The target is UPF0102 protein JF619_13855, from Burkholderiales.

Target sequence: MGGTRLTGQKGEQAALAYLRGQGLRFIEANFQCKGGEIDLILRDGEEVVFVEVRQRADGEHGGALASIGPAKVRRLVRAASFWLLQRPPAPCRFDVVAIEDGRLEWLRNAIEV

Starting nanobody (VHH), numbered sequentially along the chain: QGQLVESGGGLVQPGGSLRLSCADAGDDLSSYQMAWYRQAPGKERELVARIMFLGITLYADFVKGRFTISRDNAKSTLYLQMNSLKPEDTAMYYCARIQSRASGGYYWGQGTRVTVSA

All structures and outcomes are computed rather than measured, with each effect judged by comparing predicted interfaces.

Problem: The starting nanobody is the first template. What does Q99G, in CDR3, do to it?

Solution: The model rates this variant more likely to bind. Glutamine only grazes target P91, and glycine just brushes P91 and C92, but binder Y106 gains a hydrogen bond to the backbone of target P89. Removing the side chain may let the loop settle more comfortably. Q99G joins the template.

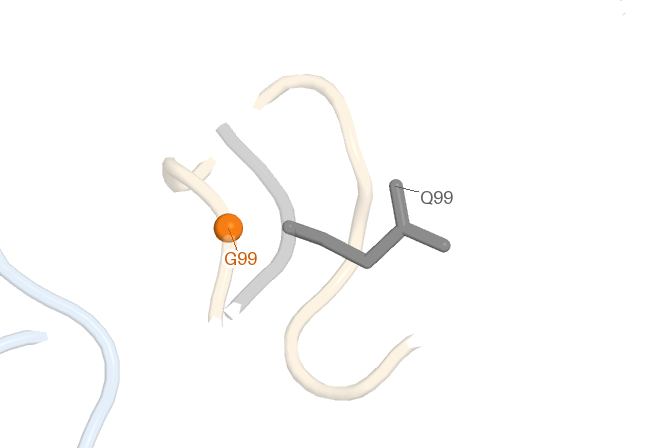
Q99G, with the old side chain gray and the new residue orange; target residues, blue in close-ups, are too distant to be drawn here. The close-ups each come from a single predicted structure, whose polar contacts are dashed; only those that persist from model to model count as bonds in the text.

Problem: How does the template respond to F53S, in CDR2?

Solution: It becomes far less likely to bind, by the model. Binder F53 lies against target V77, C92 and V113, a hydrophobic patch well suited to an aromatic ring. The variant has no reliable placement, but small, polar serine presumably leaves that patch uncovered.

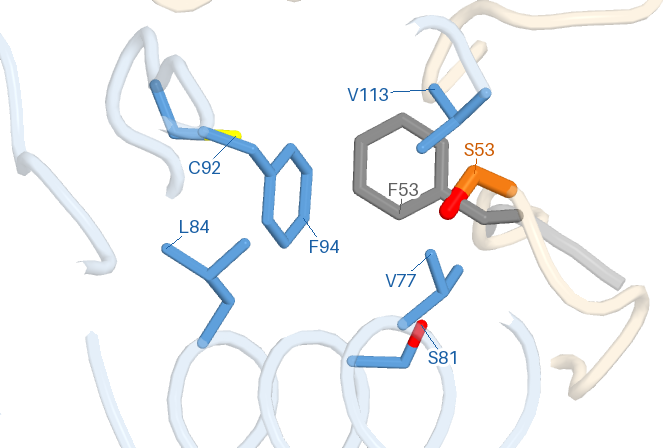
F53S, shown with target V77, C92, F94 and V113.

Problem: What follows from the CDR2 substitution R50S?

Solution: Binding is predicted to be much less likely. Binder R50 rests on target L85 and P89 and donates a hydrogen bond to the backbone of R87. Serine probably cannot reach these partners, although the variant's position is too uncertain to show this.

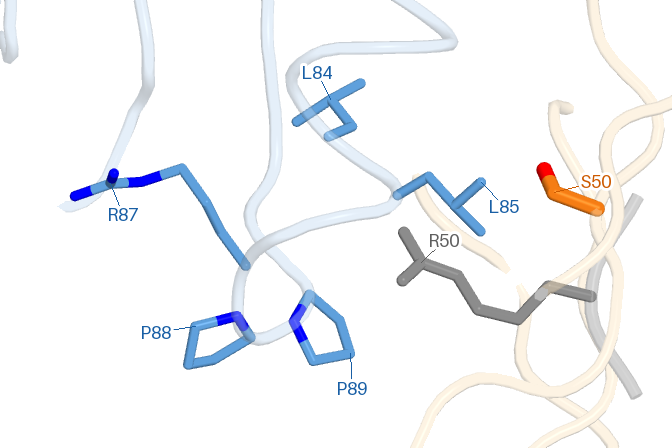
R50S beside target L85, R87 and P89.

Problem: In CDR3, R101L trades a charged side chain for a nonpolar one. What is the effect?

Solution: By the model, this variant is far more likely to bind. Arginine forms a salt bridge with target D44 and leans on E47, but also sits near the positive charge of target R93. Leucine gives up the salt bridge, keeps a hydrogen bond from its own backbone to E47, and nestles against target E46, E47 and P91. Binder R50 also gains a hydrogen bond to the backbone of target L84.

A snug fit against proline and the carbon stems of the glutamates, together with relief from repulsion, plausibly outweighs the lost salt bridge. The template now carries Q99G/R101L.

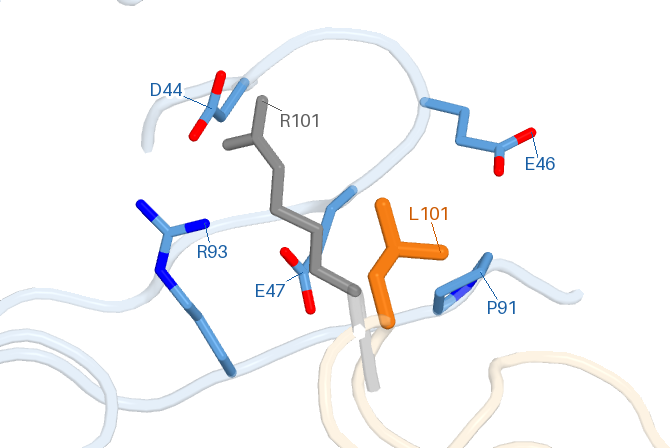
R101L among target D44, E46, E47, P91 and R93.

Problem: What happens when the same exchange is made in CDR2, as R50L?

Solution: The predicted likelihood of binding falls sharply. Binder R50 bonds to the backbone of target L84 and R87 and contacts L85 and P89, whereas leucine retains only the P89 contact. Backbone carbonyls near a helix end offer hydrogen bonds that a hydrocarbon side chain cannot make, which likely contributes to the loss.

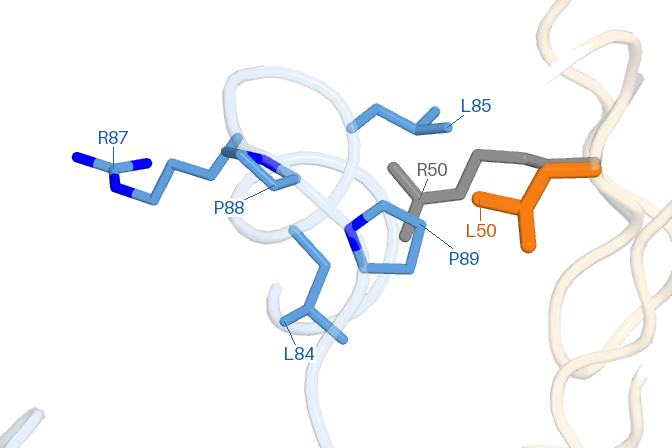
R50L with target L84, L85, R87 and P89.

Problem: How does M52S, in CDR2, compare with the template?

Solution: The model finds it much less likely to bind. Binder M52 lies along a target helix at S81, L84 and L85. No dependable arrangement emerges for the variant, but a polar hydroxyl may be a poor neighbour for those leucines.

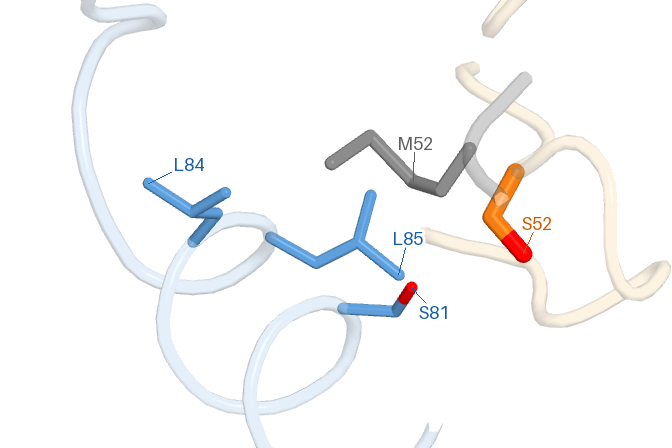
M52S next to target S81, L84 and L85.

Problem: F53L replaces an aromatic side chain in CDR2 with an aliphatic one. How does it fare?

Solution: It is far less likely to bind, according to the model, which cannot place it with confidence. In the template, F53 spans target V77, C92, F94 and V113. Since leucine is also hydrophobic, the size and flat shape of the ring appear to matter.

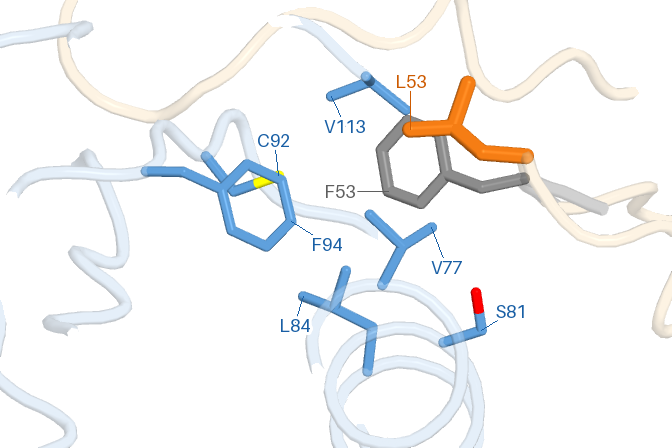
F53L amid target V77, C92, F94 and V113.

Problem: What does S100E do in CDR3?

Solution: It makes binding much less likely in the model. Binder S100 has only glancing contact with target E47, C92, R93 and N109, which does not explain so large an effect, and the variant's placement is uncertain. Glutamate might crowd the site or be repelled by target E47, despite the positive R93 nearby.

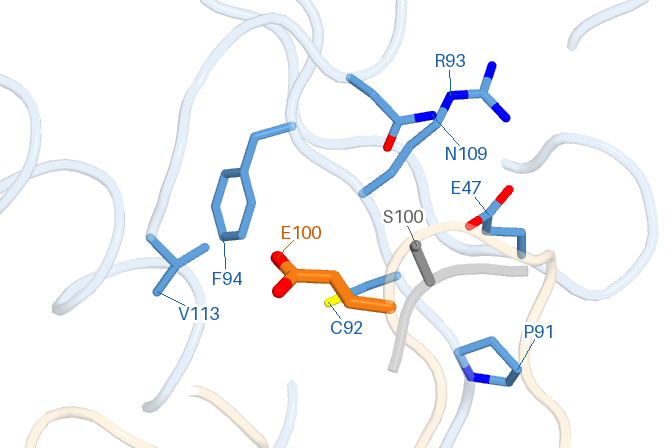
S100E with target E47, C92, R93 and N109.

Problem: Where does G99L, in CDR3, stand against the template?

Solution: The prediction makes it far less likely to bind and gives no trustworthy bound structure. Binder G99 merely skims target P91 and C92, so there is little direct contact to lose. As glycine also outperforms glutamine, the loop may need its flexibility or its lack of bulk.

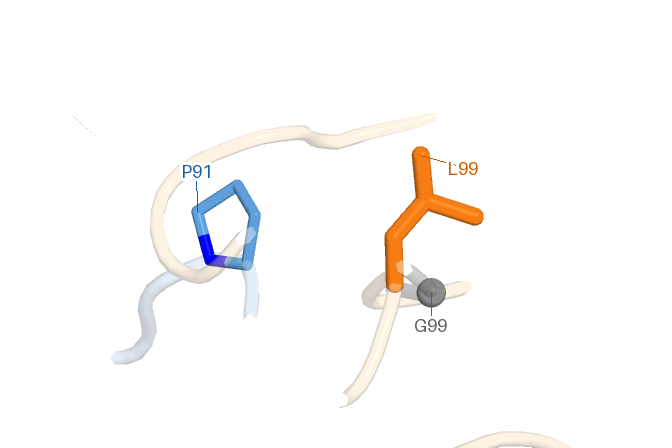
G99L near target P91.

Problem: M52R puts a positive charge in CDR2. What results?

Solution: Binding becomes much less likely, by the model. Methionine's contacts with target S81, L84 and L85 cover a largely nonpolar stretch of helix, where burying arginine's charged tip would probably be costly. The variant's own contacts cannot be read reliably.

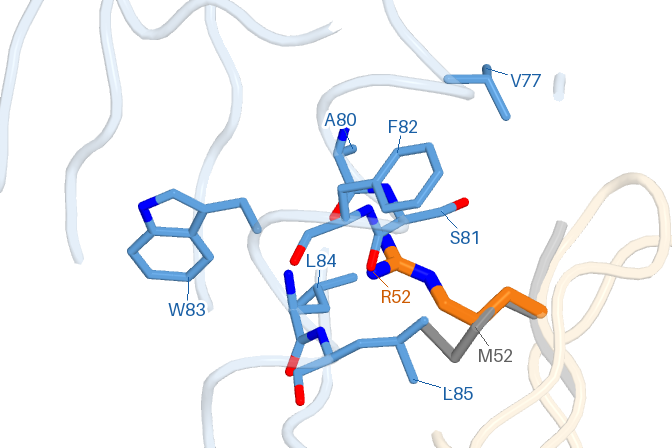
M52R alongside target residues including S81, L84 and L85.

Problem: And what of M52A, at the same position?

Solution: The model judges it about as likely to bind as the template. Alanine still meets target S81 and L85, though not L84. Binder I56 picks up contact with target S81, while binder Y106 loses its hydrogen bond to target P89 and its contact with P91.

Set beside serine and arginine, alanine suggests that nonpolar character matters more here than length. With no clear gain, the template keeps M52.

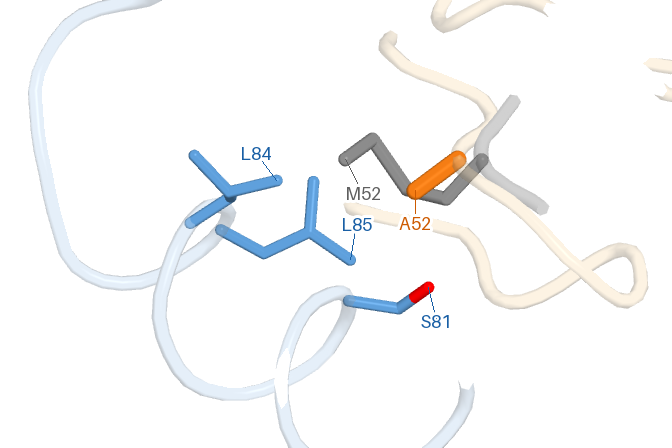
M52A against target S81, L84 and L85.

Problem: How does the CDR3 substitution L101H affect the template?

Solution: The modelled chance of binding drops steeply. Leucine's contacts with target E46, E47 and P91 disappear, along with its backbone hydrogen bond to E47. Histidine instead lies against target R93 and N109, hydrogen bonding to the latter. Binder I98 and Y106 gain contact with target P89, and Y106 leaves P91. These new interactions apparently do not repay the loss of leucine's fit.

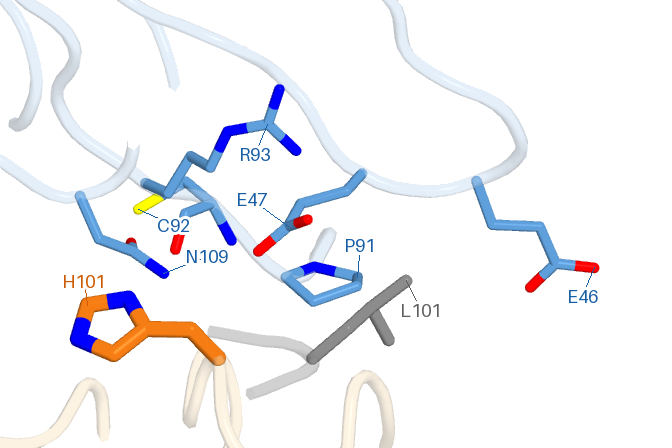
L101H with target E46, E47, P91, R93 and N109.

Problem: R50K swaps one basic residue for another in CDR2. What is the outcome?

Solution: This variant is predicted to be far less likely to bind. Lysine keeps the hydrogen bonds to the backbone of target L84 and R87, adds one to that of L85, and still rests on L85. It loses target P89, which binder I98 now touches.

These contacts do not readily explain the size of the drop. Arginine's broad, flat guanidinium group may offer a geometry that lysine cannot reproduce.

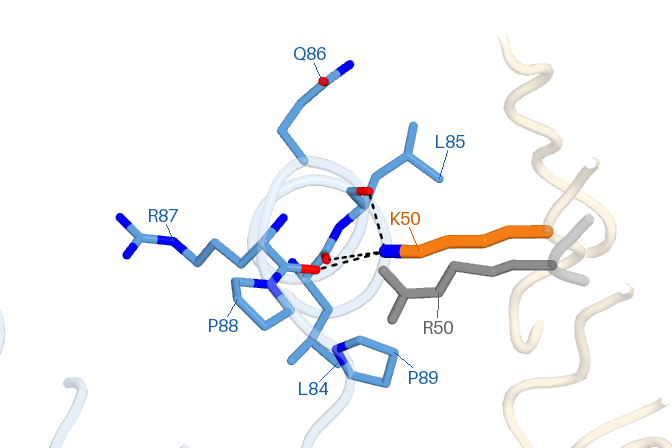
R50K beside target L84, L85, R87 and P89.

Problem: What does shortening that side chain with R50A do?

Solution: By the model, it leaves the nanobody much less likely to bind. The hydrogen bonds to target L84 and R87 and the contact with P89 are gone, and alanine scarcely reaches L85. The nanobody also sits differently on the target, suggesting that arginine helps set its orientation.

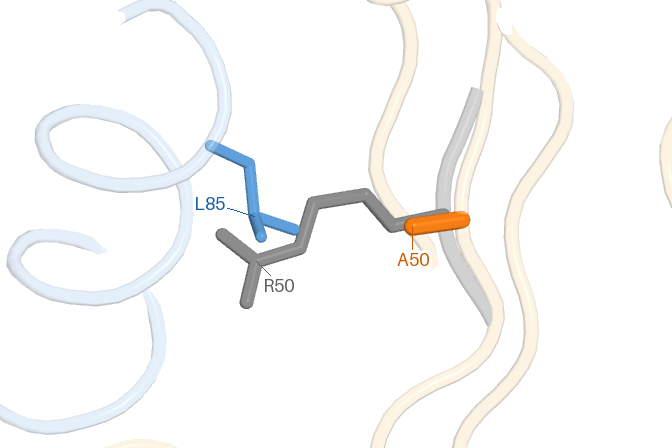
R50A near target L85.

Problem: How does F53N, which places an amide in CDR2, turn out?

Solution: The model considers binding far less likely and settles on no convincing complex. Asparagine is smaller and more polar than the ring that covers target V77, C92, F94 and V113. Together with serine and leucine, it points to a need for a large, probably aromatic, hydrophobic side chain.

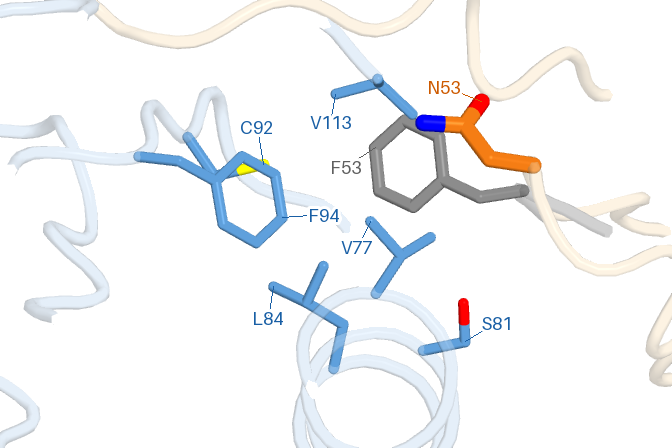
F53N among target V77, C92, F94 and V113.

Problem: What is the effect of L54E, also in CDR2?

Solution: A large fall in the predicted likelihood of binding. Binder L54 sits against target V77 and R78. Although glutamate could in principle pair with R78, leucine probably uses the valine and the arginine's nonpolar stem, a surface ill suited to a carboxylate. The variant's structure is too uncertain to confirm this.

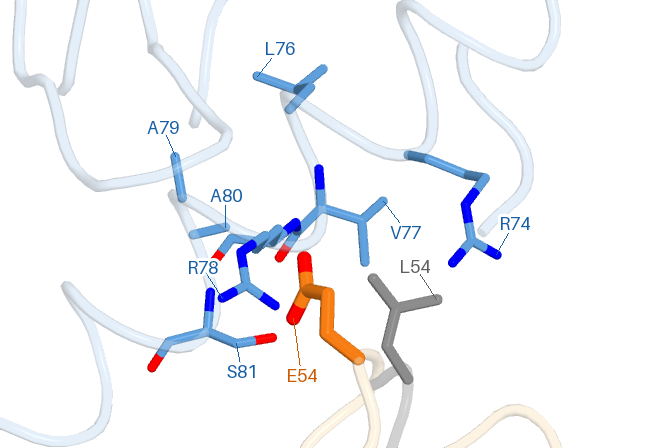
L54E with target R74, V77, R78 and S81.

Problem: How does G99W, in CDR3, compare with the template?

Solution: It is much less likely to bind, by the model, and its position on the target is unresolved. Glycine's faint contacts with target P91 and C92 say little about why. Like glutamine and leucine, tryptophan may hinder a loop shape that glycine permits.

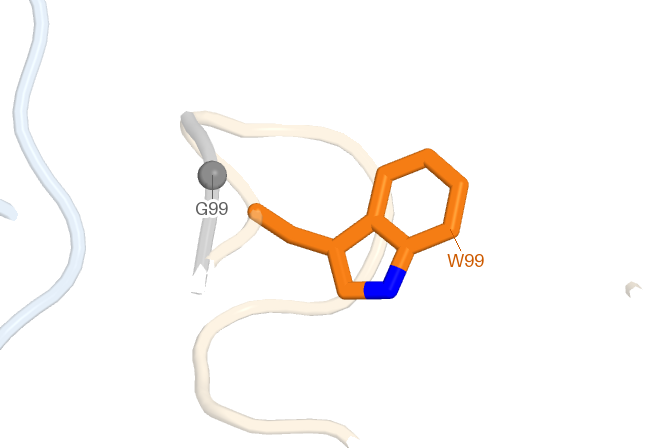
G99W, with no target residue near enough to be drawn.

The best design overall is Q99G/R101L. By the model it is far more likely to bind than the starting nanobody, and its interface is predicted with moderate confidence.

Final sequence: QGQLVESGGGLVQPGGSLRLSCADAGDDLSSYQMAWYRQAPGKERELVARIMFLGITLYADFVKGRFTISRDNAKSTLYLQMNSLKPEDTAMYYCARIGSLASGGYYWGQGTRVTVSA

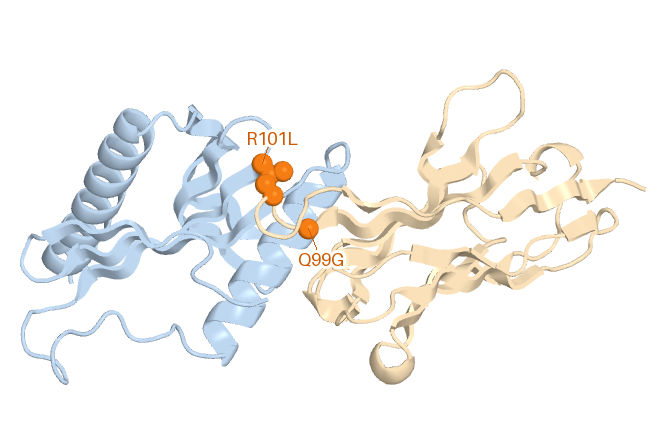
The whole final complex, with the target pale blue, the binder pale orange and the substitutions Q99G/R101L as orange spheres.

The predictions favor a binder whose CDR2 covers the target's helix and the hydrophobic patch beside it. Binder position 50 needs arginine, reaching the backbone of target L84 and R87, and even lysine is a poor replacement. Position 53 needs phenylalanine over target V77, C92, F94 and V113. Position 52 accepts nonpolar methionine or alanine, and position 54 prefers leucine to glutamate. Binder Q33, I56, L58, I98 and Y106 complete the modelled interface, though no variant tests them.

In CDR3, the predictions favor glycine at 99, serine over glutamate at 100, and leucine at 101 against target E46, E47 and P91. They argue against bulk at 99, arginine or histidine at 101, smaller side chains at 50 or 53, and polar or charged substitutions in the binder's hydrophobic stretch from 52 to 54.